# Side-chain replacements in a nanobody against chorismate mutase

The target is chorismate mutase from Enterobacterales: MTSQQSIAPSQCANMEAIRNEIDAIDRQVIRLLARRFDYVKAAAPFKKNPDEVQARERFTSMLAQRRDWATDYGLDAEMIEKLYRDLVGWFIAQEMAHWSGQNAERA

The starting binder is a nanobody, numbered sequentially along its chain: QVQLQESGGGLVQAGGSLRLSCVASGRTSDYTLTVWFRQAPGKERKFVAAIGSWWILYAESVKGRFTISRDNAKNTVHLQMNSLKPEDTAVYYCHSIDMLTFDHYWGKGTQVTVSS

Structure prediction before any mutation:
Amino acid sequence: MTSQQSIAPSQCANMEAIRNEIDAIDRQVIRLLARRFDYVKAAAPFKKNPDEVQARERFTSMLAQRRDWATDYGLDAEMIEKLYRDLVGWFIAQEMAHWSGQNAERA
Amino acid sequence: QVQLQESGGGLVQAGGSLRLSCVASGRTSDYTLTVWFRQAPGKERKFVAAIGSWWILYAESVKGRFTISRDNAKNTVHLQMNSLKPEDTAVYYCHSIDMLTFDHYWGKGTQVTVSS
Repeated sequence: MTSQQSIAPSQCANMEAIRNEIDAIDRQVIRLLARRFDYVKAAAPFKKNPDEVQARERFTSMLAQRRDWATDYGLDAEMIEKLYRDLVGWFIAQEMAHWSGQNAERA
Repeated sequence: QVQLQESGGGLVQAGGSLRLSCVASGRTSDYTLTVWFRQAPGKERKFVAAIGSWWILYAESVKGRFTISRDNAKNTVHLQMNSLKPEDTAVYYCHSIDMLTFDHYWGKGTQVTVSS
């Protein structure tokens, strides 16, 4: 929880109040995903000589950690793992597209 | 062990069409990310298109002209290239990442030449 004011779920008086809180949360989620992508783009220079074994280990460890966090927060670990597997695949493709286009100016 | 084989390249006149195929030999999963790149002579390799489990991404230069698709029964990813331009002349490569195992696979490329 950041420093923004919010209304606890049990204190929402109606569906409009519930929807407003969900909208605010979803906006924050989207903003954080965009920030995550900024770091994915920044990682490209460090991958000039990628070690495939280490990349596989990092990916596997990352997914295991996301499962642990999901359980800690009361979410289904398998669902969150699938979500992050798809997200990472999409960001890998976006990173590849981004670096290719950057050299060729929106070609 | 998975190996990728590209096919379908060749010589075509501007405005024509080609269909590239990337066939995986060996076992793959439904969670495979496949990417097409191209490299023109003397140029850097450029992203063309990618297909994941539920999403597709195109480079702006090919959007609307190229279509990527997957046939899981045949372990094949296709790149349908329409309205070809001389600027599309390149060696086209496929690259796959199995998102269950994070294994990477590369093809050897297929030449596409578009004459004006």

Every structure and outcome here is a computed prediction, and none is a laboratory measurement.

1. The starting binder is the first parent sequence, the best design so far, and it receives W55L and F102S. Its W55 rests on target G89, W90 and A93, and its F102 on target A55, R56, F59 and I92. Under these replacements, predicted affinity goes down sharply. No reliable pose emerges, so the loss of aromatic surface is only a plausible cause.

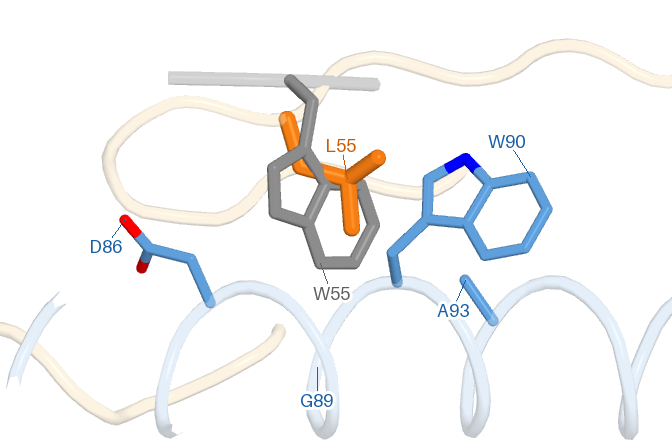
W55L is shown beside target D86, G89, W90 and A93, with the old side chain gray, the new one orange and target residues blue. The close-ups each come from a single predicted structure, whose polar contacts are dashed; a bond that most other predictions lack is treated as absent in the text.

2. This variant combines L33H, L57I and F102T. Binder L33 touches target G89 and I92, L57 touches target A93 and Q94, and F102 covers the patch around target F59. Predicted binding after these changes is much weaker. The binder cannot be placed with confidence, perhaps because polar groups at 33 and 102 suit their largely nonpolar partners poorly.

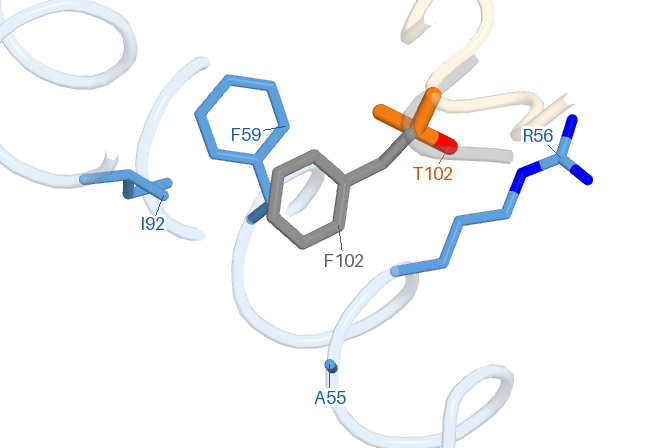
F102T is shown with target A55, R56, F59 and I92.

3. Next come W54D, L57F and D103N. Binder W54 hydrogen-bonds to target D86, L57 meets target A93 and Q94, and D103 forms a salt bridge with target R56. The combination seems inconsequential for predicted binding and is not kept. D54 has no stable partner, N103 only grazes target R56, and F57 lies on target Q94 and A97. Either the lost polar bonds matter little or the new ring compensates.

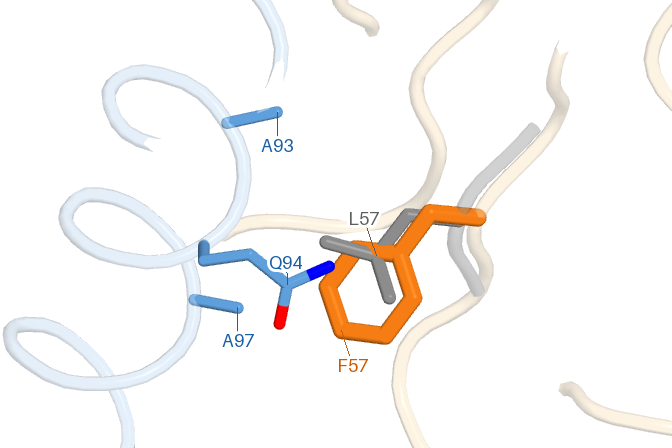
L57F is shown with target A93, Q94 and A97.

4. L100F, F102Y and H104R all fall in the binder's CDR3 loop. L100 leans on target R85, F102 covers the target's F59 patch, and H104 brushes target E52. Due to these replacements, the modelled interaction is reinforced, and the variant becomes the parent sequence. F100 and Y102 keep their predecessors' partners, R104 makes no lasting contact, and binder E44 loses its hydrogen bond to target N103. The larger side chains at 100 and 102 may pack more fully, but no single replacement can be credited.

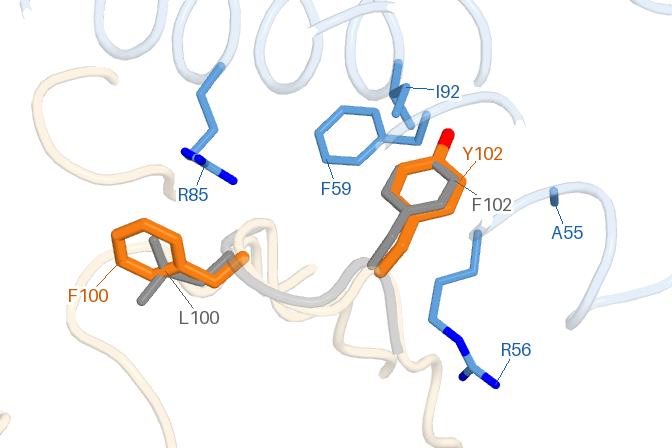
F102Y and L100F are shown with target A55, R56, F59, R85 and I92.

5. S53R, L57H and R104E are tried together. In CDR2, S53 hydrogen-bonds to target D86 and L57 lies against target A93 and Q94, while R104 in CDR3 has no regular partner. The variant shows greatly reduced predicted binding. Without a dependable pose the cause is unclear, though arginine may be too bulky for the serine's place, even beside an acidic residue.

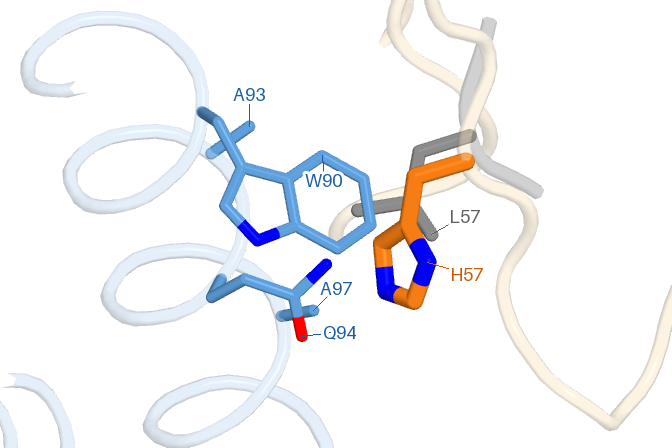
L57H is shown with target W90, A93, Q94 and A97.

6. S53G and Y102N alter the serine bonded to target D86 and the ring lying on target A55, R56, F59 and I92. Under this pair, computed affinity goes down. G53 scarcely reaches target D86, and N102 holds no stable contact. Binder W55 gains a hydrogen bond to the backbone of target D86, while the backbone of binder M99 loses one to target R85. Removing the serine hydroxyl and the ring could each contribute.

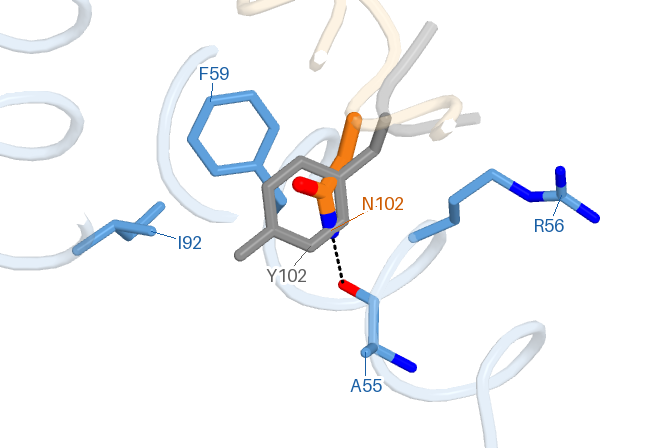
Y102N is shown with target A55, R56, F59 and I92.

7. F100Y, T101N and Y102T change consecutive CDR3 residues, which respectively rest on target R85, skim target R56 and cover the target's F59 patch. Binding after these replacements is predicted to be weaker. Y100 and N101 behave much like their predecessors, but T102 reaches only target F59. The short threonine is therefore the likeliest cause.

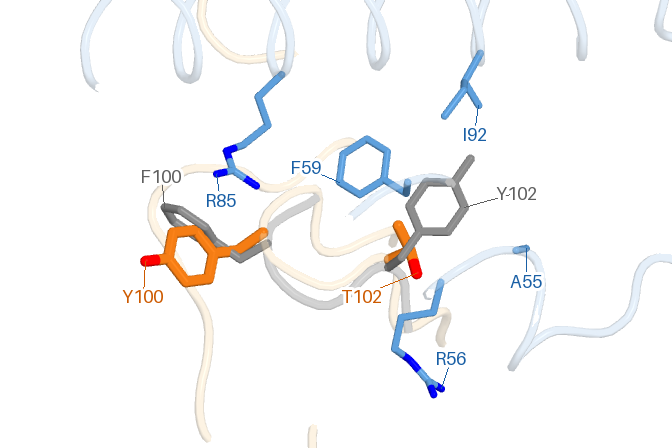
Y102T and F100Y are shown with target A55, R56, F59, R85 and I92.

8. S53F alone replaces the serine that hydrogen-bonds to target D86. Placed in the parent sequence, it seems unfavorable to predicted binding. F53 presses against target D86 and bonds to it through the backbone. Contact survives, but a nonpolar ring is probably a poorer neighbor for a carboxylate than a small hydroxyl is.

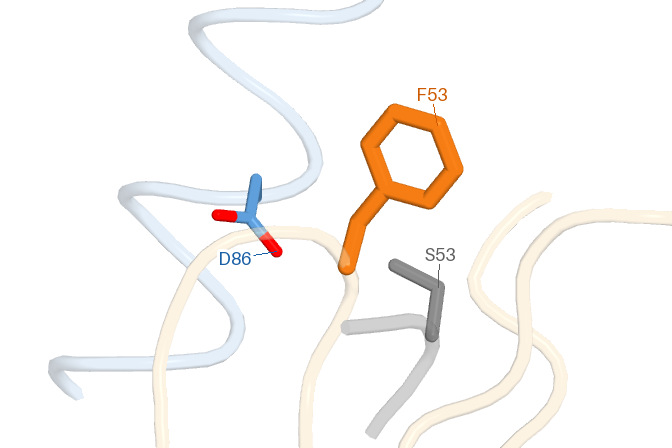
S53F is shown with target D86.

9. Y31G and L57E change a CDR1 tyrosine resting on target R85 and the leucine on target A93 and Q94. Due to this pair, the modelled interaction is undermined. G31 has no lasting contact, and E57 trades packing for a hydrogen bond to target Q94. That bond may not repay the cost of drawing a charge out of water, and glycine may also loosen CDR1.

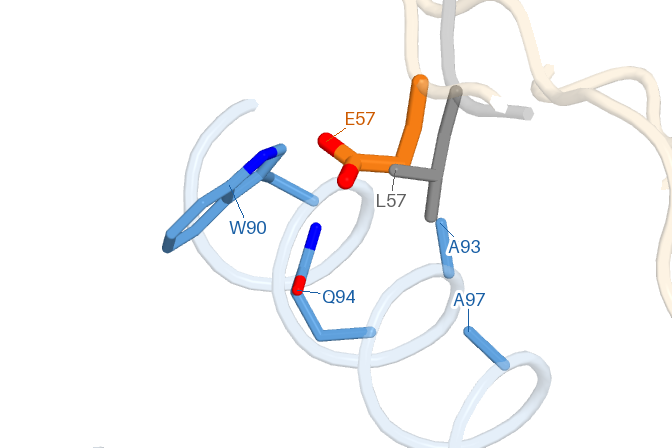
L57E is shown with target W90, A93, Q94 and A97.

10. This variant carries W55L, I97F and R104M. Binder W55 covers target G89, W90 and A93, I97 just reaches target I92 and M96, and R104 has no stable partner. It shows greatly reduced predicted binding, and no trustworthy pose results. As in variant 1, leucine may fail to replace a flat ring against the target helix, though crowding from F97 is also possible.

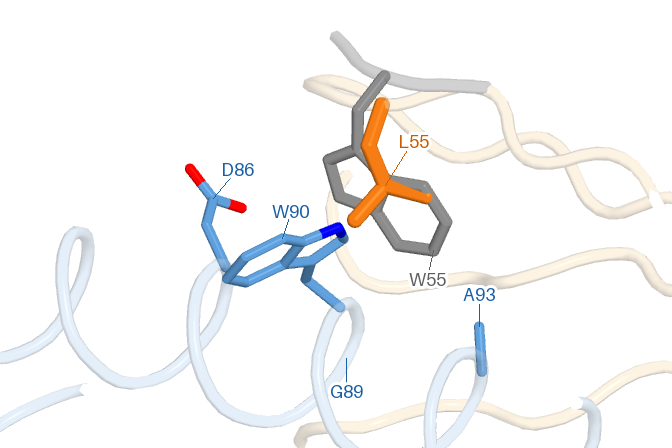
W55L is shown with target D86, G89, W90 and A93, with the variant laid onto the earlier design's pose.

11. F100M replaces only the ring lying on target R85. Under this replacement, predicted affinity holds steady, and the parent sequence keeps F100. Methionine rests on the same arginine, which suggests that a flexible nonpolar chain can serve here as well as a ring.

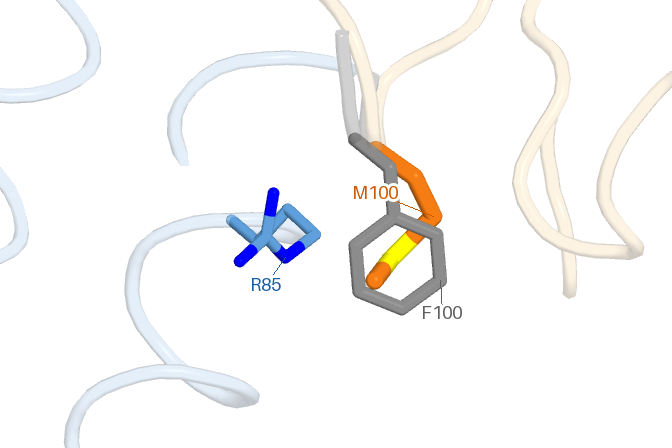
F100M is shown with target R85.

12. I97M, T101W and Y102L come next. Binder I97 lightly contacts target I92 and M96, T101 skims target R56, and Y102 spans the target's F59 patch. Computed binding after these changes is far weaker. The pose is too uncertain for contacts to explain why, though losing the ring at 102 again accompanies a decline.

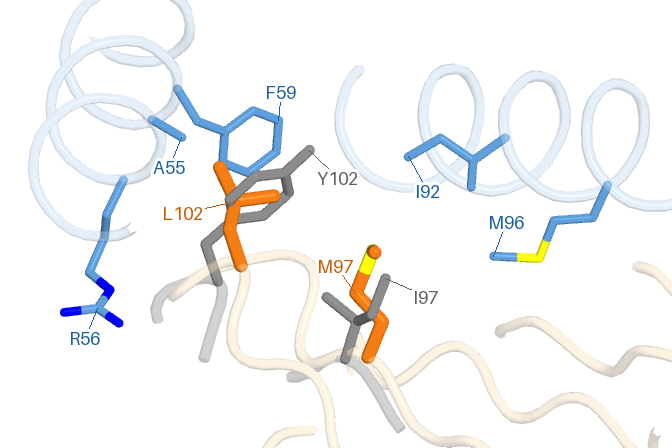
Y102L and I97M are shown with target A55, R56, F59, I92 and M96.

13. W54F and W55F change neighboring CDR2 tryptophans. W54 touches and hydrogen-bonds to target D86, while W55 lies on target G89, W90 and A93. The pair seems favorable to predicted binding and joins the parent sequence. F54 gives up the hydrogen bond but lies against target D86 and W90, F55 keeps the old partners, and binder L33 now reaches target A93. Smaller rings may let the binder settle closer to the helix, although their separate effects are unknown.

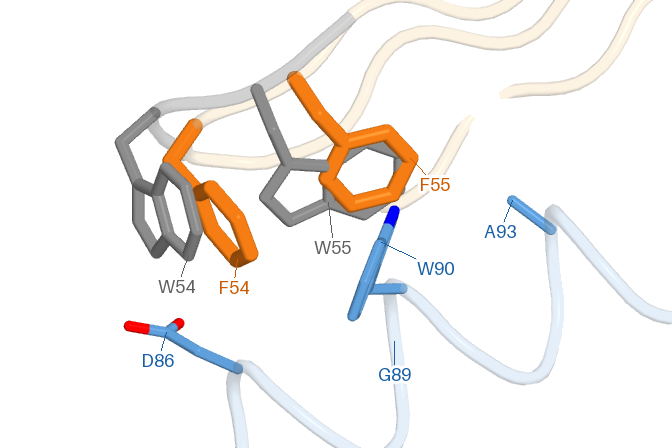
W55F and W54F are shown with target D86, G89, W90 and A93.

14. Y31N alone replaces the tyrosine resting on target R85. Due to this replacement, the predicted interaction is reinforced, and N31 is carried forward. The asparagine hydrogen-bonds to target D86, while the backbone of binder F100 loses a bond to target R85. A short amide donating to the carboxylate is apparently worth more than the contacts surrendered.

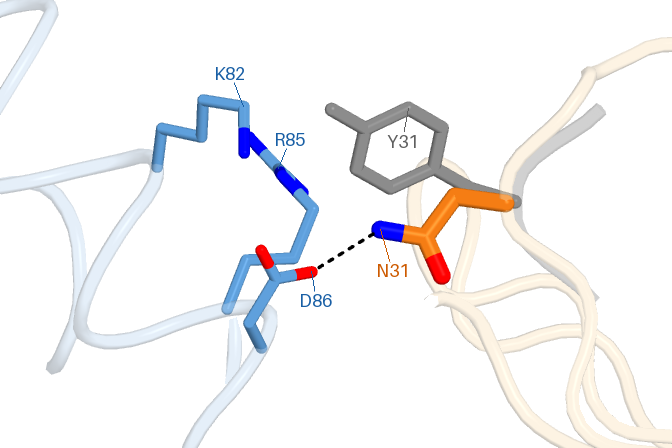
Y31N is shown with target K82, R85 and D86.

15. L33S, S53M and Y102R are combined. Binder L33 sits on target I92 and A93, S53 bonds to target D86, and Y102 covers the target's F59 patch. The variant shows greatly reduced predicted binding, and the binder shifts. S33 only grazes target D86 and G89, M53 lies on target K82 and D86, and R102 finds no stable partner. Some contacts form elsewhere, but binder N31 loses its bond to target D86 and F54 leaves target W90. Losing the nonpolar grip around target I92 plausibly drives the shift.

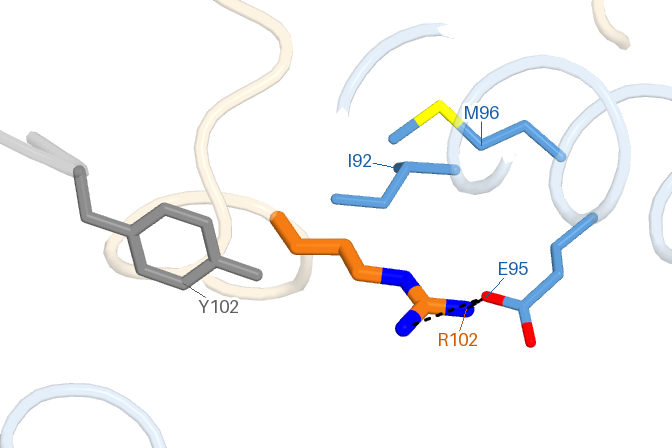
Y102R is shown with target I92, E95 and M96, with the old binder laid onto the new pose.

16. L33Y, S53T and L57I affect residues facing one target helix, at I92 and A93, at D86, and at A93 and Q94 respectively. Under these replacements, expected affinity goes down steeply. No convincing pose is found. Tyrosine may be too large at 33, but the branching of threonine or isoleucine near the backbone could also disturb the fit.

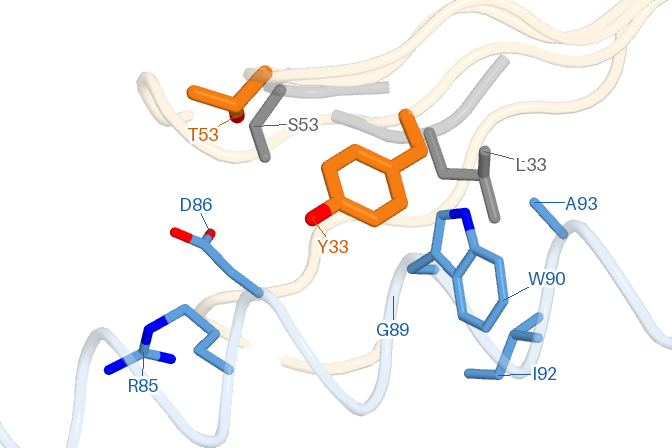
L33Y and S53T are shown with target R85, D86, G89, W90, I92 and A93.

17. F54L and Y102S replace the rings on target D86 and W90 and on the target's F59 patch. Predicted binding after this pair is much weaker. L54 retains only target D86, and S102 only target R56. Since variant 3 tolerates losing the ring at 54, the uncovered patch at 102 is probably the larger cost.

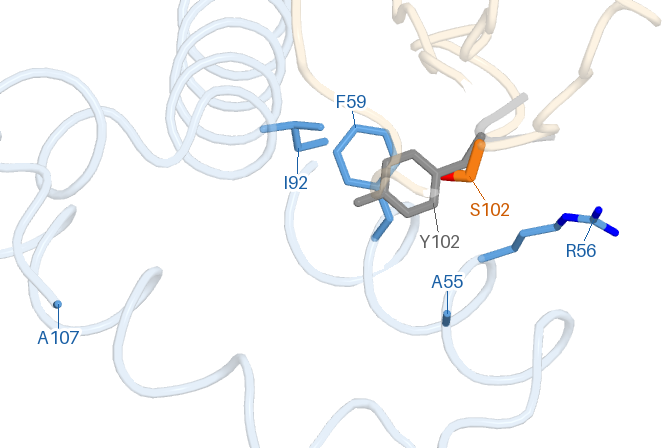
Y102S is shown with target A55, R56, F59, I92 and A107.

The best design overall is variant 14, which carries Y31N, W54F, W55F, L100F, F102Y and H104R. It is predicted to bind far better than the starting nanobody, with moderate confidence in the modelled interface.

Its sequence is: QVQLQESGGGLVQAGGSLRLSCVASGRTSDNTLTVWFRQAPGKERKFVAAIGSFFILYAESVKGRFTISRDNAKNTVHLQMNSLKPEDTAVYYCHSIDMFTYDRYWGKGTQVTVSS

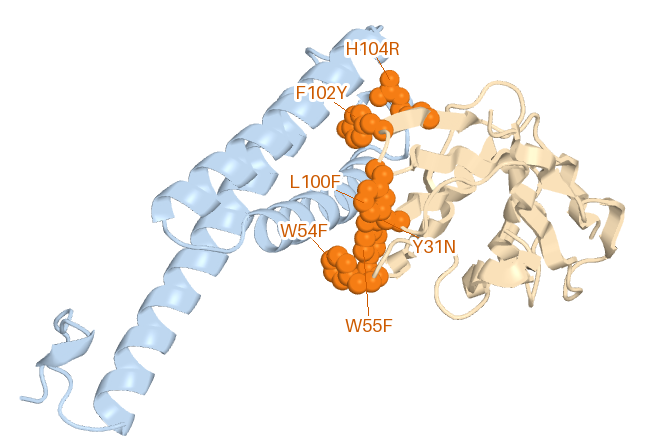
The final complex is shown with the target pale blue, the binder pale orange and the side chains that differ from the start as orange spheres.

Against this target, the predictions favor an aromatic ring at binder position 102, spanning target A55, R56, F59 and I92. Every variant without one fares worse, though each also carries other changes. Along the helix from target D86 to Q94, they favor phenylalanines at binder 54 and 55 as a pair, with leucines at 33 and 57. Target D86 is best served by small, neutral hydrogen-bond donors, namely binder N31 and S53.

At binder 100, either phenylalanine or methionine suits target R85. Binder M99, against target F59, R85, V88 and G89, and binder V35, F37 and F47, around target M96, add nonpolar packing whose importance is untested. The predictions argue directly against a bulky ring at 53. On the weaker evidence of combined replacements, they also discourage polar or large residues at 33, leucine at 55 and a charge at 57.